Fitting a nanobody to a mixed greasy and charged face of a bacterial aldo/keto reductase

The target is a bacterial aldo/keto reductase, and the binder is a nanobody of 114 residues. The chemical problem is that the site is neither purely greasy nor purely polar. Target helices offer Ile210, Ile211 and Leu214, but Lys207 sits beside them and Ser217 and Ser218 follow. Loops and strands add Tyr3, Ile5, Ala97 and Val199, with charged Asp44, Arg74 and Lys205 close by. A binder has to cover the oily patches without burying charge or polar groups badly.

Every structure and every binding outcome here comes from computed models of the two proteins together; nothing has been measured. Residues are numbered sequentially along each chain, not by an antibody scheme.

Target: MFYSITLATKLYLNTQEVENNGLEKVIREHLKKSMKNLKTDYIDLYYLHRINRDIPIEDVALVMGKLIQEKQIRGWGLSQVTKETIQKAHELTPVTAVQNLYSLLERDCEDDVFPYCLDNQIGVVAFSPIASGLLSGKVTSETKFEGDDVRKFVPQLTQENIVKNQPIIDILHQFAKEKEATPAQISLAWMLHKYPNVVPIPDSKNKDRIIENLQASSITLSNEEFKKLEKALAQHQVFGHRGHNESENSDFSKKWKNK

Starting binder: QVQLVESGGGLVQAGGSLRLSCAASGSIIALLYEGWYRQAPGKQRELVAAILFDGFIVYADSVKGRFTLSRDNAKNTVYLQMNSLKPEDTAVYYCNVMALGEYWGQGTQVTVSS

Structure prediction before any mutation:
């Protein structure tokens, strides 16, 4: 496997482990374990999975710079981070990619994260681009999440907020009907039209859903069609956020607490 | 920067075969999928076949059983073997790579005559 397989993995930092052993030692030990598990002596893209507020991002960036210089990793990334965090990191060691929550129901990244990343040639990956099935209609106000399903803790997926967001969902479904496409395809095509350099990651191993989502690359929205959709969506407030209600580790946790 | 170069298109009689190639150059980081789309005159571009980063392959129903997607990792090249070609397969075929960015080739014409 040469260019077509990217060896990417994620780093999780624990405050106590870093305090006991030192940040650089901890990162190097985690990387060594990851490379052993993947049976490789290098990583293409090494993500910090989430910030840890006890560990300055600048200190992480400097360690990543050493690992890049040593050719143990080819680049590094951040996940679910604010523009301020990206900028602090990037100014010390260039960031290769940022993986953030982004969909029609979670558009905060448009204000600062996306412009900054595009201006600095930082790759952007959108996770949950179909809002965990809400935009496709697979998840409705009648859907129940049982057992250990963590989606029951997501504020946008409460029955109340699904009902409140229904006008946005209905606009998307009507537009999809007019384009003879699925709502998932229109949502992905909208994202690719607005930000050609943002890469959506729809999560599925279902063959029919994979084909449906890949077909979004073939949907052409004219500028007129895109503007019509944007105008209709702008008339409606989004209720709730996509993040986990009980998460205190997100770079966005202060913003979510006020919702 | 990634550049995609398609080859293997041309004119063929119905029932014939063609093999399309897509060679990628440059550094690809965080590959999600690569494959082929096609666009007939006056029609919307449609998925033909794609291979995901983990090797899982999907085909459009219209080509299943007739087309085979494969990858030569040593040559950095994706192949679309097209057998039992029909006039309805006439289109411009585009190579597509989704990675850190979406990349398209310029297209190669496939024409299937009766």

In the starting model, CDR1 (the first binding loop) lies near target Tyr3, Val199 and Leu214. CDR2 and framework Leu47 cover Ile210, Ile211 and Leu214, while CDR3 reaches Ala97, Gly123 and Val199. Each variant below is built on the running best at that point, which at first is this starting design.

1. Here A50F, L100H and E102V are examined together. Binding to the target is predicted to be about unaffected by them, so the starting design stays the running best. Ala50, in CDR2, only grazes target Leu214, whereas Phe50 rests firmly against it. In CDR3, Leu100 gives up Ala97 and Gly123, and His100 sits against Thr96 instead. Glu102 loses its hydrogen bond to Ser217, and Val102 lies against Asn197. The pose also shifts, costing contacts to Tyr3, Thr6 and Ser217. The gains and losses may roughly cancel, but the separate effects can't be told apart.

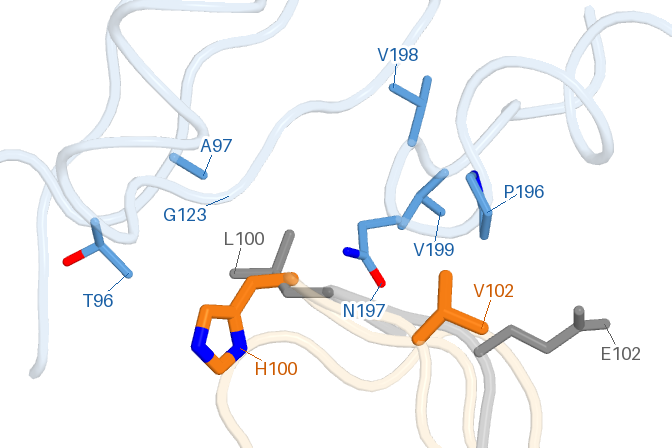
Old side chains are gray, new ones orange and target residues blue in this close-up of L100H and E102V, with Thr96, Ala97, Gly123, Pro196, Asn197, Val198 and Val199 drawn. In every panel, a dashed line is a polar contact in that particular model; the text follows the consensus of the predictions, so the two can differ.

2. Per the model, Y59S probably leaves recognition of the target intact, and the running best is unchanged. Tyr59, at the end of CDR2, only brushes target Ile211. Ser59 brushes Ile211 and Lys207. Elsewhere, framework Tyr37 and Arg45 lose contacts with Ser217 and Ser218, and binder Asp61 comes near target Asp208, a like-charge pairing. A large aromatic ring that makes so little contact probably has little to lose when it is trimmed.

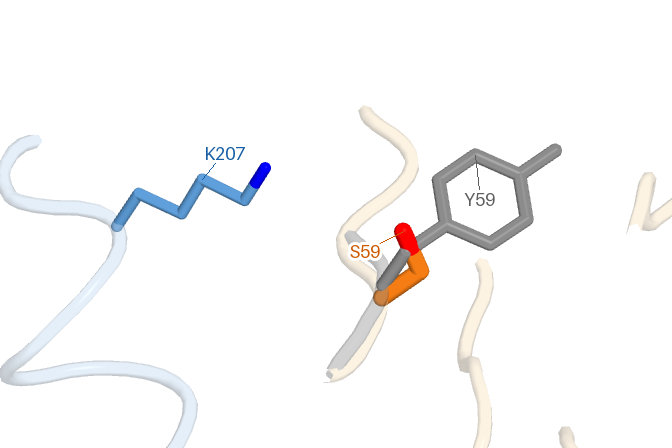
Close-up of Y59S, with the old binder laid onto the new pose and target Lys207 drawn.

3. The binder with V58P is predicted to underperform the running best, so Val58 stays. This CDR2 residue sits against target Ile211, and Pro58 still does. Ala50 even gains contact with Leu214. The visible losses are in another part of the interface, where Ala24, Ile28 and Glu34 all let go of target Tyr3. Those losses may account for the result, since the local contact at position 58 does not explain it.

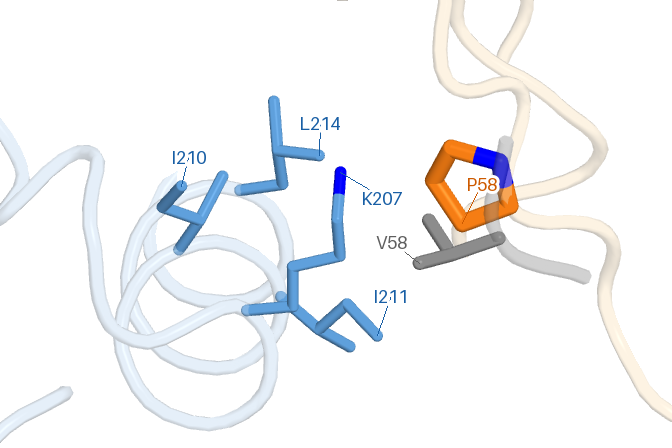
Close-up of V58P, with target Lys207, Ile210, Ile211 and Leu214 drawn.

4. Entry type: variant. Change: I28D, L32I and A50H. Verdict: predicted to be strongly destabilizing for binding, so none of the three is kept. In the running best, CDR1 residues Ile28 and Leu32 sit against target Tyr3 and Val199, and Ala50 grazes Leu214. With all three substitutions, the model no longer settles on a trustworthy placement, so there are no new contacts to read. Asp28 puts a negative charge where a greasy side chain had been, which may hurt, but the blame can't be assigned to one substitution.

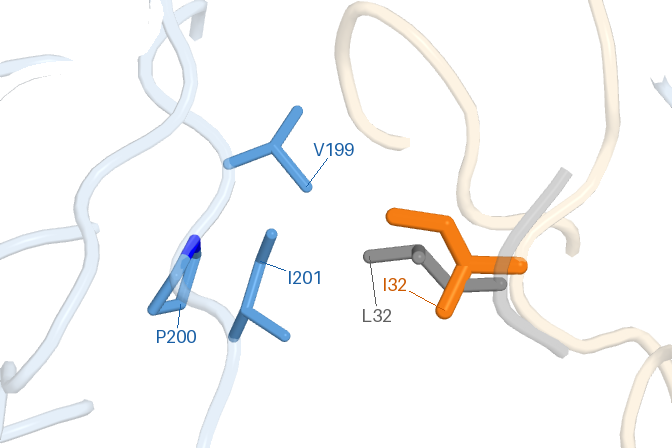
Close-up of L32I, with the variant laid onto the earlier design's pose and target Val199, Pro200 and Ile201 drawn.

5. Summary for F56I: a predicted improvement, and the substitution is carried forward. Phe56, in CDR2, has no lasting contact with the target. Ile56 lightly touches Lys207 and Ile210, and neighboring Val58 now rests against Lys207. The backbone hydrogen bond from Ala30 to Thr6 is lost. A likely reason is that a smaller, aliphatic side chain suits the ground beside Ile210 better than a bulky ring.

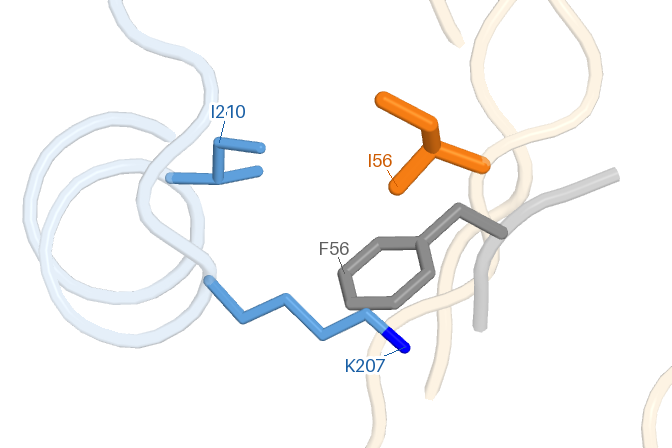
Close-up of F56I, with target Lys207 and Ile210 drawn.

6. Here F53I is examined. Binding to the target is predicted to be about unaffected by it, so the running best keeps Phe53. That CDR2 residue has no stable partner on the target, while Ile53 grazes Ile5 and Thr6. Ile56 also settles more firmly against Lys207 and Ile210, but framework Trp104 lets go of Ser217. These modest gains and the loss may offset each other.

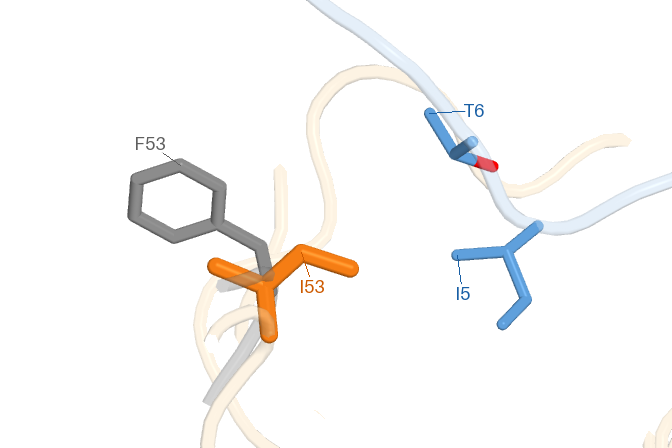
Close-up of F53I, with target Ile5 and Thr6 drawn.

7. Per the model, V58Y probably impairs recognition of the target, and by a large margin, so Val58 stays. In the running best, Val58 touches Lys207, Ile210 and Ile211. Tyr58 keeps only Ile211, and the pose shifts. Leu47 moves from Ile211 to Gln215, and the backbone hydrogen bonds that Arg45 and Leu47 make to Gln215 disappear. The likely problem is size, with a large aromatic side chain replacing a compact one in a crowded spot.

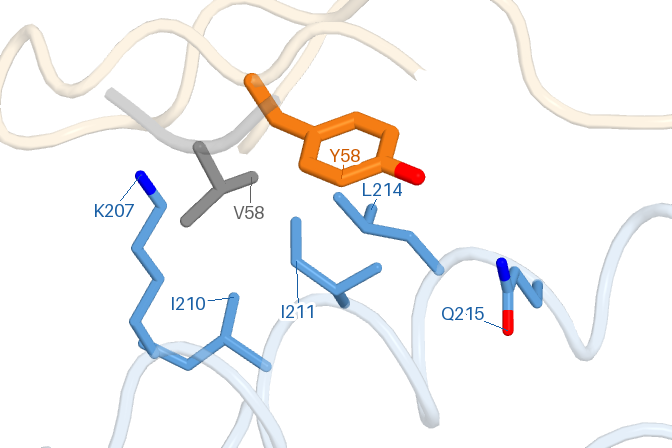
Close-up of V58Y, with target Lys207, Ile210, Ile211, Leu214 and Gln215 drawn.

8. The binder with L100Q is predicted to match the running best, which keeps Leu100. In CDR3, Leu100 covers target Ala97 and Gly123. Gln100 leaves both and only skims Asn197 and Val199. In CDR1, Leu32 picks up contact with Val125. That new greasy contact may make up for the one lost when a polar side chain replaces leucine.

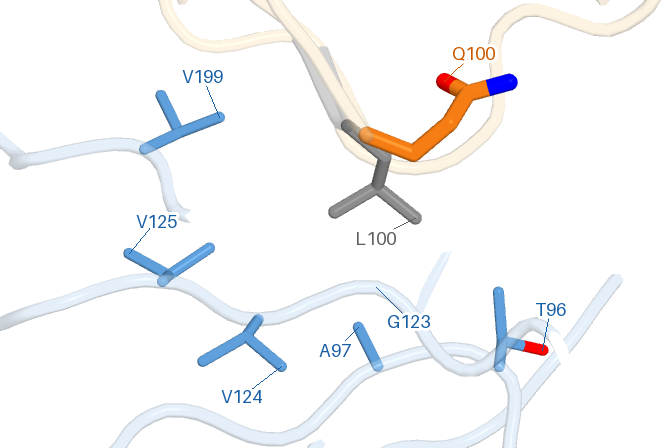
Close-up of L100Q, with target Thr96, Ala97, Gly123, Val124, Val125 and Val199 drawn.

9. Entry type: variant. Change: A30L, L31V and V58Q. Verdict: predicted to be strongly destabilizing for binding, so all three are dropped. Before the change, Ala30 grazes target Thr6 and Leu45, Leu31 grazes Thr6, and Val58 covers Lys207, Ile210 and Ile211. Afterward the model gives no reliable placement. Gln58 puts a polar group among the isoleucines, a plausible cause, but the two CDR1 substitutions could share the blame.

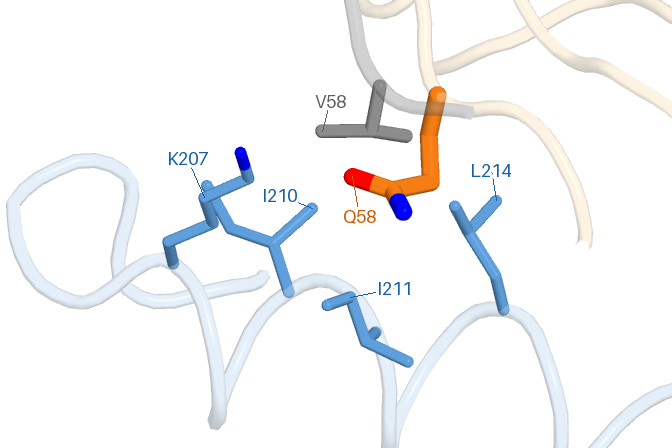
Close-up of V58Q, with target Lys207, Ile210, Ile211 and Leu214 drawn.

10. Summary for L52M: a predicted improvement, and Met52 joins Ile56 in the running best. Both Leu52 and Met52, in CDR2, lie against target Ile210. The one other recorded gain is firmer contact between Ile56 and Lys207. Methionine is also nonpolar, so it fits the greasy surface, but the contacts don't really show why it should beat leucine.

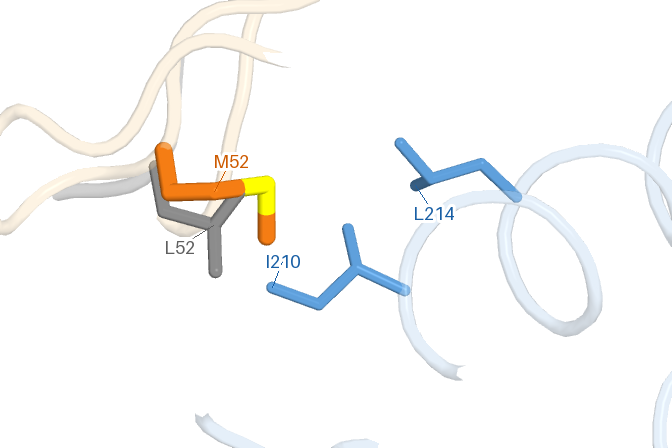
Close-up of L52M, with target Ile210 and Leu214 drawn.

11. Here F53I is examined again, now with Met52 in place. Binding to the target is predicted to be about unaffected by it, and Phe53 remains. Neither Phe53 nor Ile53 holds a steady contact with the target in this comparison. With nothing gained or lost at the interface, a flat result is unsurprising.

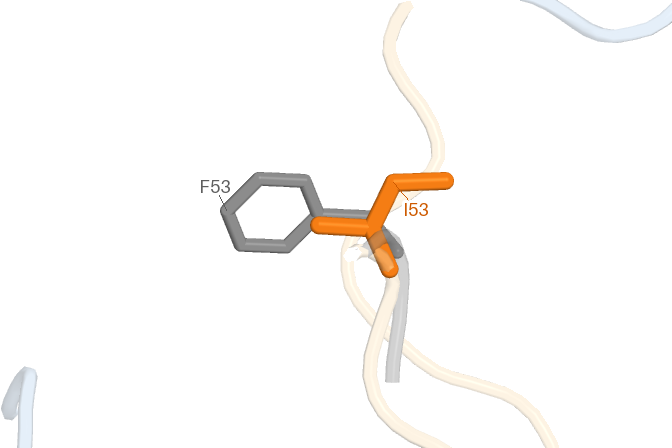
Close-up of F53I on the updated binder, where no target residue is close enough to be drawn.

12. Per the model, the combination of A30G, Y33M and E102S probably enhances recognition of the target, and all three are carried forward. Ala30 only grazes Leu45, whereas the backbone of Gly30 hydrogen-bonds to Asp44. Met33 keeps the contact Tyr33 had with Leu214. Ser102 loses the hydrogen bond that Glu102 made to Ser217, though Tyr37 now makes one there. Ile29 gains Leu45 and Leu100 gains Thr96, while Met98 leaves Val199 and Trp104 leaves Ser217. The new contacts in CDR1 may outweigh the losses, but no single substitution can be credited.

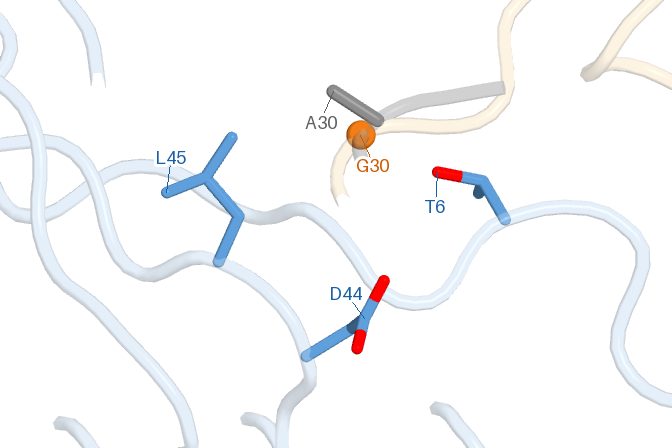
Close-up of A30G, with target Thr6, Asp44 and Leu45 drawn.

13. The binder with F53I, L100T and G101R is predicted to outbind the running best, and all three are kept. Phe53 grazes target Ile5, while Ile53 sits firmly against it. Thr100 keeps Ala97 but gives up Thr96 and Gly123. Arg101, like Gly101, only skims Val199. Met52 gains Pro202 and Met98 regains Val199, although Leu32 loses it. The added greasy contacts may help. The share due to each substitution is unknown, and F53I made little difference when tried alone on earlier versions.

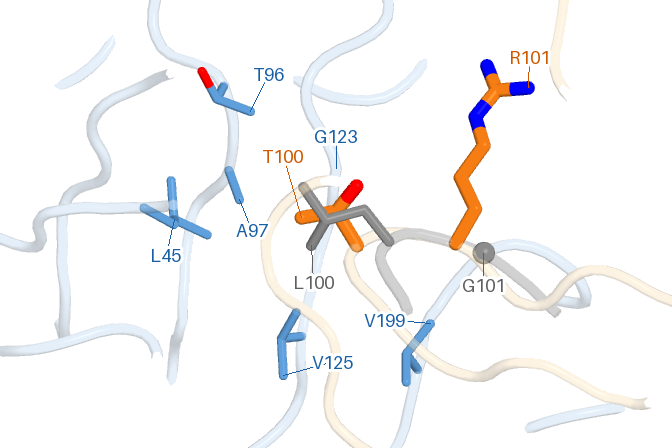
Close-up of L100T and G101R, with target Leu45, Thr96, Ala97, Gly123, Val125 and Val199 drawn.

14. Entry type: variant. Change: V58H. Verdict: predicted to be strongly destabilizing for binding, so Val58 stays. Val58 covers Lys207, Ile210 and Ile211, but His58 holds only Ile211. Leu47 also leaves Ile211, and Gln44 leaves Ser218. Arg101 gains a hydrogen bond to Gln121 and Trp104 regains Ser217, yet these don't appear to compensate. A polar ring is probably a poor replacement for a small greasy side chain here.

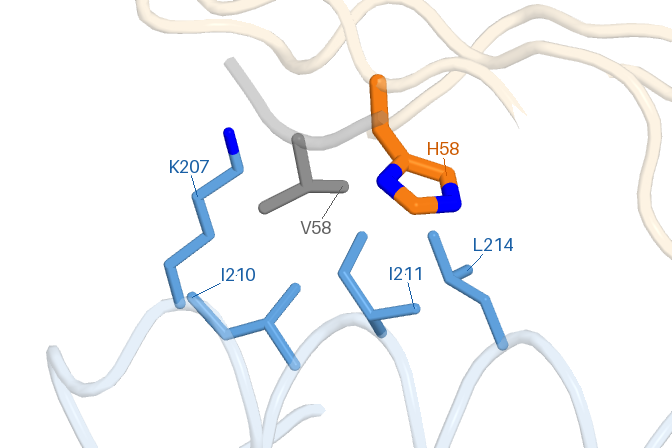
Close-up of V58H, with target Lys207, Ile210, Ile211 and Leu214 drawn.

15. Summary for I53M: a neutral change, as predicted, so Ile53 remains in the running best. Ile53 sits against target Ile5, while Met53 only grazes Ile5 and Thr6. Both side chains are nonpolar, which may be why the looser contact costs little.

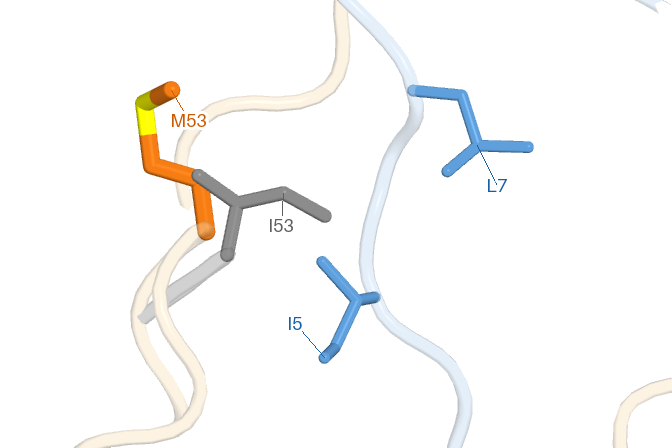
Close-up of I53M, with target Ile5 and Leu7 drawn.

16. Here S27L, I29V and R101S are examined together. Binding to the target is predicted to be strongly diminished by them, and none is kept. In CDR1, Ser27 hydrogen-bonds to target Arg74, and Ile29 lies against Asp44, Leu45 and Arg74. Arg101 only skims Val199. The model finds no dependable placement for the variant. The side chain of Leu27 cannot hydrogen-bond to Arg74, which may matter, but the three effects are not separated.

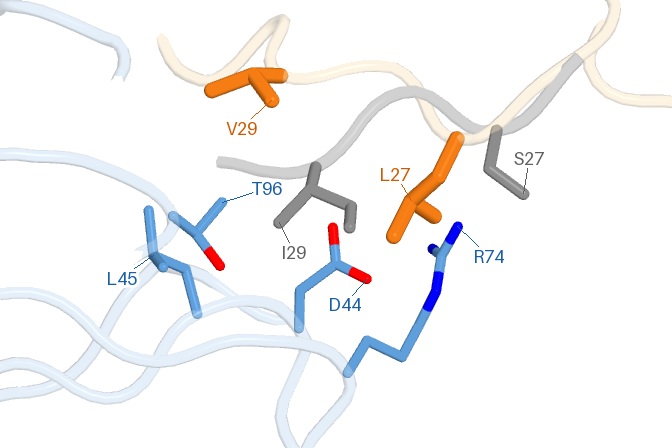
Close-up of S27L and I29V, with the variant laid onto the earlier design's pose and target Asp44, Leu45, Arg74 and Thr96 drawn.

The overall best is therefore the binder from variant 13. It carries A30G, Y33M, L52M, F53I, F56I, L100T, G101R and E102S, and is predicted to bind far better than the starting design.

Final binder: QVQLVESGGGLVQAGGSLRLSCAASGSIIGLLMEGWYRQAPGKQRELVAAIMIDGIIVYADSVKGRFTLSRDNAKNTVYLQMNSLKPEDTAVYYCNVMATRSYWGQGTQVTVSS

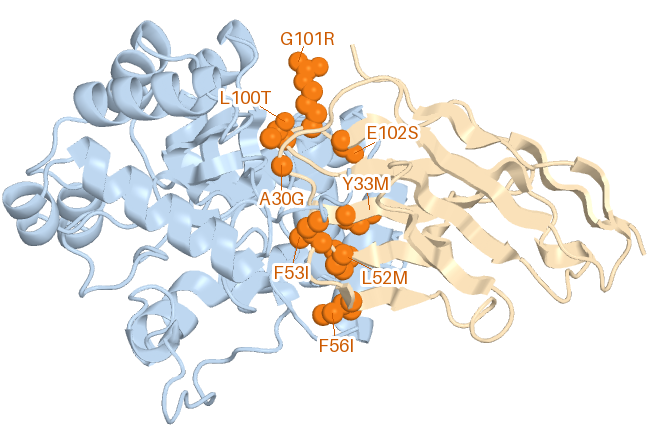
The whole final complex, with the target pale blue, the binder pale orange and the side chains that differ from the start shown as orange spheres.

What this target wants, as far as the predictions go, is a compact, greasy CDR2 over the helix that carries Ile210 and Ile211. Position 58 is the clearest case. Valine is favored there, and proline, tyrosine and histidine each do worse alone; glutamine fails too, but only in company. Isoleucine at 56 and methionine at 52 are favored, each on the evidence of a single substitution. Position 53 is forgiving, with phenylalanine, isoleucine and methionine about equal in direct swaps. Around this patch, the final model also has Asp54 in a salt bridge with target Lys205, and the backbone of Ile57 hydrogen-bonded to Lys207. Neither was tested by substitution, but both look worth keeping.

CDR1 seems to work best in the model with Ser27 near Arg74, Ile29 near Leu45 and a small glycine at 30, though the evidence comes from grouped substitutions. Methionine at 33 keeps the contact with Leu214. In CDR3, position 100 tolerates varied side chains, and losing the glutamate at 102 is not clearly harmful, since both variants that replace it hold level or improve.

The predictions favor avoiding bulky or polar side chains at 58, and they urge caution about a charge at 28 or a greasy side chain at 27. Whether any of these binders holds the real protein is still unknown.